Biochemist: Which surface of the target does this antibody Fv cover? The target is the bacterial ATP synthase epsilon chain.

Target sequence: MAEMTVDVISPEKPLYSGKATAVTARAWDGELGIKPGHAPMLTRLGTGEVRIQSGGETMRFAVQSGFLEVADNHVVILSEKAVAVEEAQWVKAADIEAVIKQLAETTDVARREELEQTLSWMRACEKLQAHVKK

Starting Fv: VH: QVQLVQSGAEVKKPGSSVKVSCKASGGNFNSFSINWVRQAPGQGLEWMGGIIPLYDWTNYAQKFQGRVTITADKSTSTAYMELSSLRSEDTAVYYCARDDRVTQKYSFAMDVWGQGTTVTVSS VL: QSVLTQPPSASGTPGQRVTISCSGSSSKSLITGMNWYQQLPGTAPKLLIYDNNKRPSGVPDRFSGSKSGTSASLAISGLQSEDEADYYCAALDIFHLSFVFGGGIKLTVL

This is the structural model for those sequences.
């Protein structure tokens, strides 16, 4: 079976470098799947899960923003913010509620946008953490 | 081994446009990102925008949005930068620079620079 | 927007070790590695350090780089008169896929 090479890169450190048979990511306009032989493509990423299938295993990451490029069976994910499921920090319901409260009290457009991005990240991490509880 | 050669110096009047070319030789143009960086006399480096020619994907610095157009012709391995509505403060040296996304392993290092194109805008 | 801040100037004498600093004002979008460019008077910039601490072929090992968080340093050991130049730090803003340059630092060799 054909394989791809995959790199997941964040500002702090590379999170994955290896082989894969499939990659699933959240693009800005929906979810996409990449398999060997995929045509060249560059797309902006949204906030959500990246899944990498390799050797019968699935590795999972939360990703916020950035870009995905695929060319010549190579997938690169350049992420503004990313964490592997094994390294995800606890996101408590109280933390999410605190951000929602701040957002309700904030009228400055730039601060609201920042809080909305924080909330989106927290919710992505919360969904990712469901896999750790097993 | 990879070289970027830019078009020659230009003298322009305010309100006109300038189009600077940047021809690459060597390397694999499909893996290049071509960036345009300017430097006014006595000033620092200022990124204007860039293009990934394989996808015709462009991005511009907010300061130049609406005035700059960056294009590329893959068949001639040439990138172009056009700046419109020129003003005297647009007097600068304009550089193209490339990073090779594949061989640089996405470090985004601009490792090859053109020689620069002096654009003088005088009224 | 992300900003890279450098002191405007530095100086040293031949043989001395000097350290040139660069700090980010925003941590969120700045990218995986800091790059350093040297610009001799009247010439195009030249890549000196990439990915925080890597040297391209042809760059002497007396140039070294490091990064901690959003702050980065370029060290020049055994300073030589030909090292007199402007030095720029640079990084990729991943959100915009755009380059951010520091304001540059003029190194004078006395």
């Amino acid at each position: 079976m054909a394989e791809m090479t995959v790199d997941v890169i964040s500002p702090e450190k590379p999170l994955y470098s290896g082989k894969a048979t499939a990659v699933t990511a959240r693009a800005w306009d929906g979810e996409l799947g990449i398999k060997p032989g995929h045509a060249p493509m560059l797309t902006r990423l949204g906030t959500g899960e990246v899944r990498i299938q390799s050797g019968g295993e699935t590795m999972r990451f939360a990703v916020q923003s950035g870009f995905l490029e695929v060319a010549d069976n190579h997938v690169v994910i350049l992420s503004e913010k990313a964490v592997a499921v094994e390294e995800a920090q606890w996101v408590k319901a109280a933390d999410i509620e605190a951000v929602i409260k701040q957002l309700a009290e904030t009228t400055d457009v730039a601060r609201r946008e920042e809080l909305e991005q924080t909330l989106s990240w927290m919710r992505a991490c919360e969904k990712l953490q469901a896999h750790v509880k097993k | 081994q990879v070289q970027l050669v830019q078009s020659g110096a230009e003298v322009k009047k305010p309100g006109s446009s300038v189009k600077v070319s940047c021809k690459a030789s060597g390397g694999n143009f499909n893996s290049f990102s071509i960036n345009w960086v300017r430097q006014a006399p006595g000033q620092g480096l200022e990124w204007m925008g860039g293009i990934i020619p394989l996808y015709d994907w462009t991005n511009y610095a907010q300061k130049f949005q609406g005035r700059v157009t960056i294009t590329a012709d893959k068949s001639t391995s040439t990138a172009y930068m056009e700046l419109s509505s020129l003003r005297s403060e647009d007097t600068a040296v304009y550089y193209c620079a490339r990073d090779d996304r594949v061989t640089q392993k996405y470090s985004f290092a601009m490792d090859v620079w053109g020689q620069g194109t002096t654009v003088t805008v005088s009224s | 927007q992300s900003v890279l801040t450098q002191p405007p100037s530095a100086s040293g004498t031949p043989g001395q070790r000097v350290t040139i600093s660069c700090s980010g004002s925003s941590s969120k979008s700045l990218i995986t590695g800091m790059n350093w460019y040297q610009q001799l008077p009247g010439t195009a910039p030249k890549l000196l350090i990439y990915d925080n601490n890597k040297r391209p072929s042809g760059v002497p090992d007396r140039f070294s780089g490091s990064k901690s968080g959003t702050s980065a340093s370029l060290a020049i050991s055994g300073l030589q008169s030909e090292d007199e130049a402007d030095y720029y730090c640079a990084a990729l803003d991943i959100f915009h896929l755009s380059f951010v340059f520091g304001g540059g630092i003029k190194l004078t060799v006395l």

Structural biologist: It covers a face made mostly of strands, where hydrophobic target residues such as Leu42, Phe67 and Leu78 lie alongside charged ones such as Asp7, Glu69 and Glu80. Numbering runs sequentially along each chain, without an antibody scheme. All the structures and effects here are predictions, untested by experiment.

Biochemist: What happens to binding if we go with light-chain I31D?

Structural biologist: Predicted binding gets much weaker. Light-chain Ile31, in CDR-L1, only grazes target Pro11, yet with aspartate there the Fv has no reliable placement. So slight a contact hardly explains a loss this large.

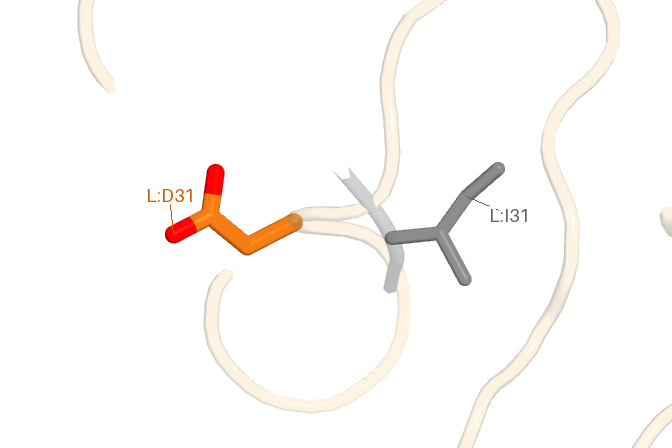
Light-chain I31D is shown with the old side chain gray and the new one orange; target residues, blue in close-ups, are too distant to appear here. The close-ups each come from a single predicted structure, whose polar contacts are dashed; the discussion ignores those that don't recur across predictions.

Biochemist: Is the interaction likely to be reinforced by heavy-chain L54N?

Structural biologist: No, it is predicted to be badly undermined. Heavy-chain Leu54, in CDR-H2, brushes target Pro40, and the asparagine design yields no trustworthy complex. A polar amide may be a poor neighbour for the nonpolar proline ring.

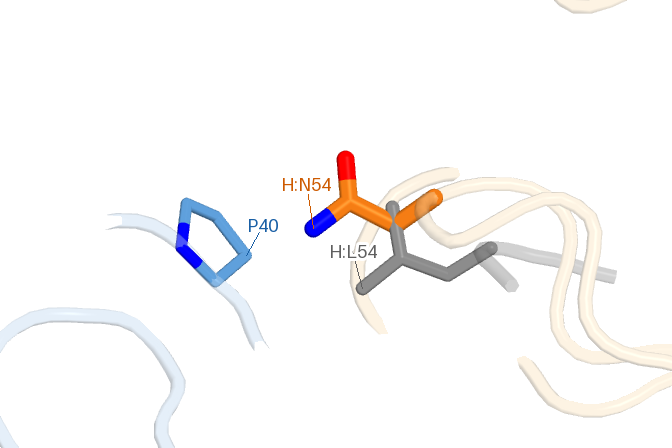
Heavy-chain L54N is shown beside target Pro40.

Biochemist: Evaluate the effect of heavy-chain Y106I on affinity.

Structural biologist: Computed affinity decreases sharply. Heavy-chain Tyr106, in CDR-H3, hydrogen-bonds to target Glu69 and rests against target Val76 and Leu78. With isoleucine, the binding mode becomes uncertain. It lacks both the hydroxyl and the ring's reach, and either loss could matter.

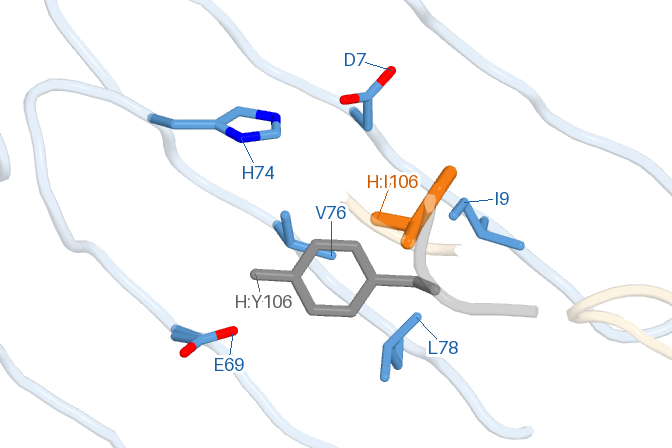
Heavy-chain Y106I is shown with target Asp7, Ile9, Glu69, His74, Val76 and Leu78.

Biochemist: I need a binder at least as good as the parent sequence, our best so far. Does light-chain T32D clear that bar?

Structural biologist: No, it is predicted to fall far short. Light-chain Thr32, in CDR-L1, has no consistent target contact in this parent, and the mutant cannot be placed with confidence. The contacts leave the reason open.

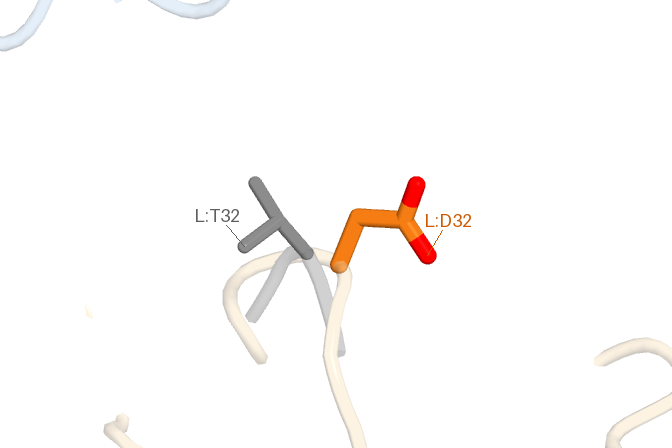
Light-chain T32D is shown with the parent overlaid on the variant's pose and no target residue near enough to draw.

Biochemist: If the heavy-chain R101K variant were made, would it lose grip on the target?

Structural biologist: Yes, its modelled grip loosens greatly. Heavy-chain Arg101, in CDR-H3, forms a salt bridge with target Glu69, whereas lysine gives no dependable bound structure. The charge is preserved, so I infer that arginine's longer reach or its flat guanidinium group, which donates hydrogen bonds in several directions, matters here.

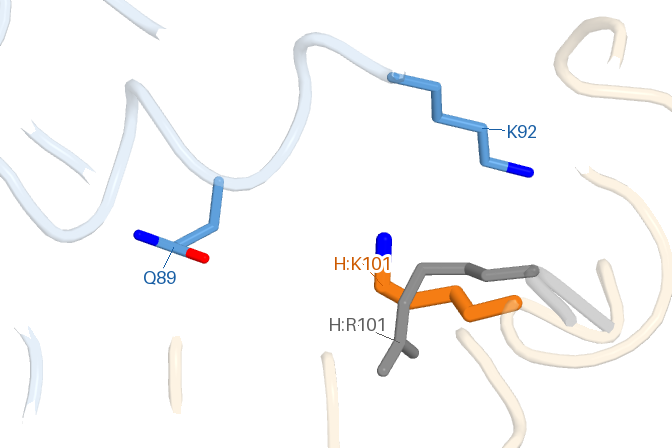
Heavy-chain R101K is shown with target Gln89 and Lys92, the parent overlaid on the variant's pose.

Biochemist: I'm curious whether heavy-chain S107R leaves the target bound more firmly than the parent sequence does.

Structural biologist: Yes, far more firmly in the prediction. Heavy-chain Ser107, in CDR-H3, makes no lasting contact. Arginine reaches target Asp7, lying against it and forming a salt bridge, and also hydrogen-bonds to target His74. A long, positive side chain seems to exploit an acid that serine cannot reach.

Other contacts shift too. Heavy-chain Tyr55 gains a hydrogen bond to the backbone of target Met41, and heavy-chain Phe108 meets target Ile9, while heavy-chain Tyr106 loses its bond to target Glu69 and its packing with target Val76. S107R becomes part of the parent sequence.

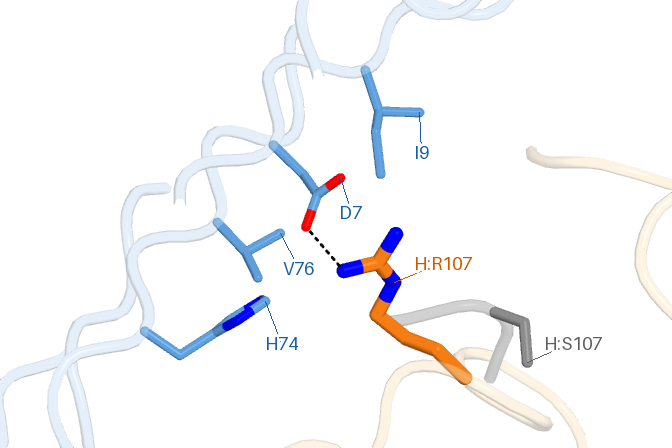
Heavy-chain S107R is shown with target Asp7, Ile9, His74 and Val76, the parent overlaid on the variant's pose.

Biochemist: What happens to binding if we add heavy-chain V102L?

Structural biologist: It is predicted to improve. Heavy-chain Val102, in CDR-H3, sits against target Asp72, while leucine settles against target Ala71 instead. A methyl group is plausibly a better partner for a hydrocarbon side chain than an acid is. Heavy-chain Tyr55 gives up its bond to the target Met41 backbone, but the design still comes out ahead, and V102L is carried forward with S107R.

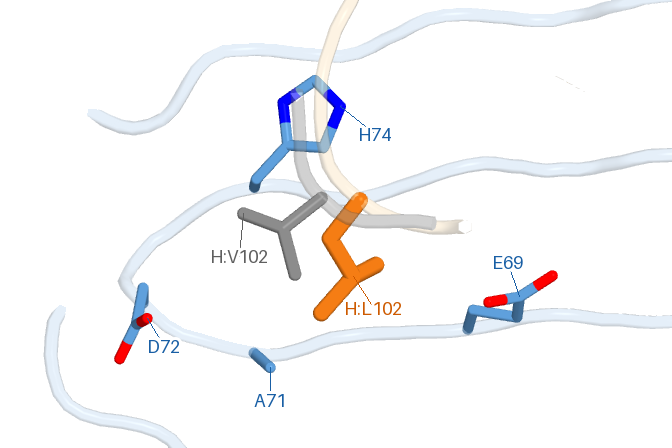
Heavy-chain V102L is shown with target Glu69, Ala71, Asp72 and His74.

Biochemist: Is heavy-chain Y55R likely to reinforce the interaction?

Structural biologist: No, it is expected to undermine it severely. Heavy-chain Tyr55, in CDR-H2, nestles against target Pro40, Met41, Leu42 and Glu69, and hydrogen-bonds to that glutamate. Arginine leaves no convincing complex. It could in principle pair with the acid, but it probably cannot replace an aromatic ring on this largely nonpolar patch.

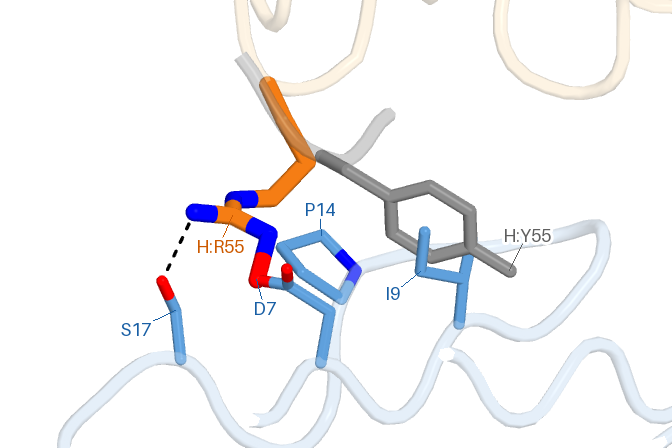
Heavy-chain Y55R is shown with target Asp7, Ile9, Pro14 and Ser17, the parent overlaid on the variant's pose.

Biochemist: Evaluate what light-chain I94E does to affinity.

Structural biologist: Predicted affinity drops steeply. Light-chain Ile94, in CDR-L3, fits against target Pro11, Leu78, Ser79 and Glu80. With glutamate, the Fv adopts a different pose, in which the new residue lies against target Leu42 and their backbones share a hydrogen bond. The original site likely disfavours a negative charge among nonpolar groups and beside another acid.

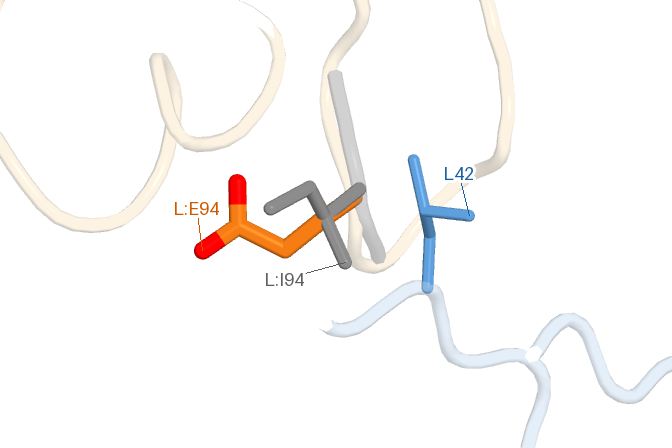
Light-chain I94E is shown with target Leu42, the parent overlaid on the variant's pose.

Biochemist: Is the heavy-chain L54M design at least as good as the parent sequence?

Structural biologist: Yes, it roughly matches it in predicted binding. In this parent, heavy-chain Leu54 contacts target Pro40 and Ala71. Methionine keeps only the alanine contact, and a contact that light-chain Thr32 now makes with target Leu78 also goes. Taken with the asparagine result, this suggests that nonpolar character matters more than exact shape, though the parents differ. Leucine stays.

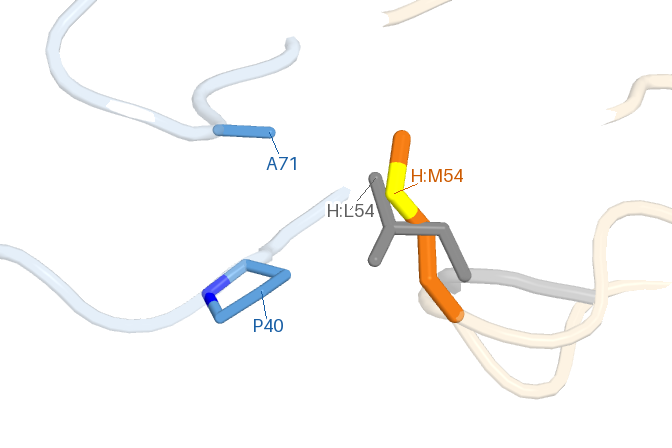
Heavy-chain L54M is shown with target Pro40 and Ala71.

Biochemist: Would a light-chain I31L variant lose its grip?

Structural biologist: No, its computed grip stays about the same. Leucine skims target Pro11 just as isoleucine does, and light-chain Thr32 loses its contact with target Leu78 at no evident cost. Since leucine is tolerated and aspartate is not, a hydrophobic residue here may support CDR-L1 itself. The parent sequence is unchanged.

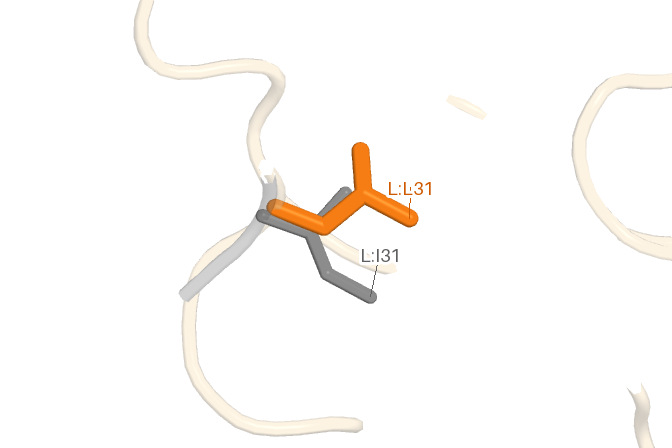
Light-chain I31L is shown with no target residue close enough to draw.

Biochemist: Does light-chain F95S leave the target bound more firmly?

Structural biologist: Yes, more firmly, as modelled. Light-chain Phe95, in CDR-L3, leans on target Arg44 and Glu80 and has a backbone hydrogen bond with that arginine. Serine keeps the backbone bond and trades the packing for a hydrogen bond to target Glu80. A small hydroxyl may suit these charged neighbours better than a bulky ring. The contact between light-chain Thr32 and target Leu78 disappears here too. F95S joins the parent sequence.

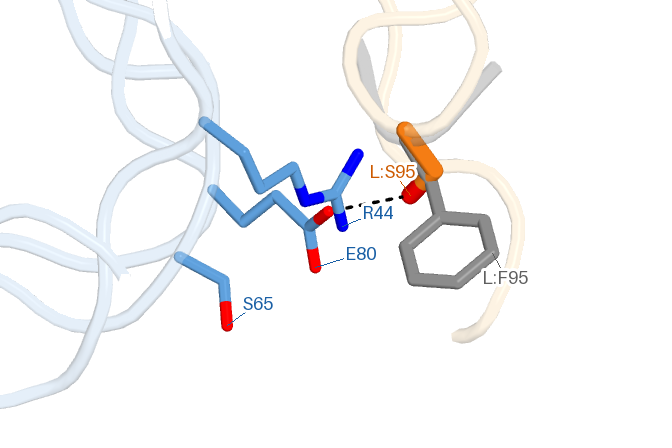
Light-chain F95S is shown with target Arg44, Ser65 and Glu80.

Biochemist: What happens if we go with light-chain I31L on this new parent?

Structural biologist: Nothing really; predicted binding is roughly unchanged. Either side chain makes only glancing contact with target Pro11, and the mutation is not kept.

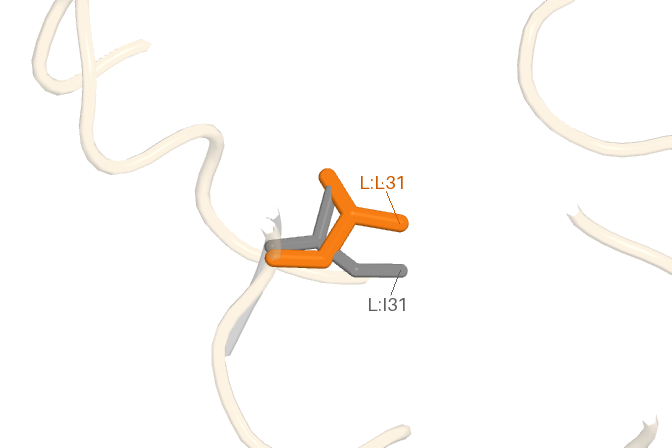
Light-chain I31L is shown on this parent, with no target residue within drawing distance.

Biochemist: And is heavy-chain Y55R likely to reinforce the interaction in this background?

Structural biologist: No, predicted binding is again greatly weakened. The tyrosine still covers target Pro40, Met41 and Leu42 and hydrogen-bonds to target Glu69, while arginine yields no reliable pose. The light-chain improvement apparently cannot make up for losing it, so tyrosine stays.

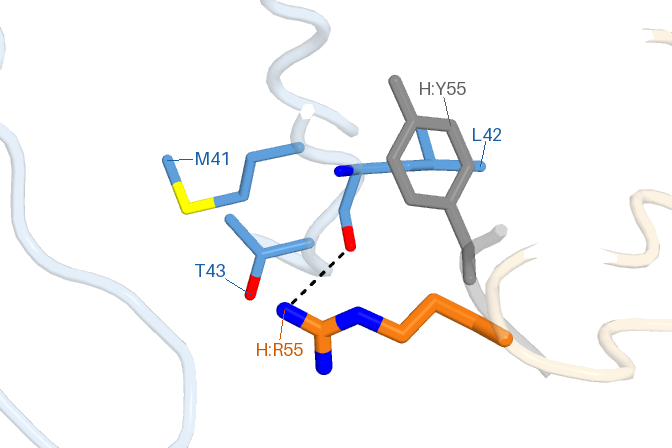
Heavy-chain Y55R is shown with target Met41, Leu42 and Thr43, the parent overlaid on the variant's pose.

Biochemist: Which design comes out best overall?

Structural biologist: The one with heavy-chain V102L/S107R and light-chain F95S. It is predicted to bind far better than the start, and its interface is modelled with confidence.

Final Fv: VH: QVQLVQSGAEVKKPGSSVKVSCKASGGNFNSFSINWVRQAPGQGLEWMGGIIPLYDWTNYAQKFQGRVTITADKSTSTAYMELSSLRSEDTAVYYCARDDRLTQKYRFAMDVWGQGTTVTVSS VL: QSVLTQPPSASGTPGQRVTISCSGSSSKSLITGMNWYQQLPGTAPKLLIYDNNKRPSGVPDRFSGSKSGTSASLAISGLQSEDEADYYCAALDISHLSFVFGGGIKLTVL

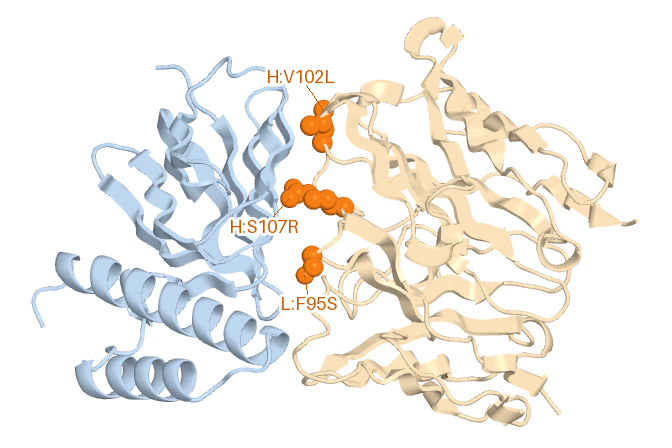
The whole final complex is shown with the target pale blue, the binder pale orange and the side chains that differ from the start as orange spheres.

Biochemist: So what does this target want from a binder?

Structural biologist: The predictions favour well-matched partners for its acids. Target Glu69 takes a salt bridge from heavy-chain Arg101 and a hydrogen bond from heavy-chain Tyr55. Target Asp7 takes the same from heavy-chain Arg107 and Gln104, respectively, and target Glu80 pairs with the small hydroxyl of light-chain Ser95.

They also favour aromatic or aliphatic cover for the nonpolar patches: heavy-chain Tyr55 over target Pro40 to Leu42, heavy-chain Leu54 and Leu102 at target Ala71, and light-chain Ile94 at target Pro11 and Leu78. Heavy-chain Trp57 and Phe108 and light-chain Leu97 add packing, though no mutation probes them.

They argue against aspartate at light-chain 31 or 32, glutamate at light-chain 94, and asparagine at 54, arginine at 55 or lysine at 101 in the heavy chain. Tyrosine is also preferred to isoleucine at heavy-chain 106, at least in the starting design. Positive charge alone does not appear sufficient: the favoured side chains reach the target's acids while leaving the hydrophobic packing intact.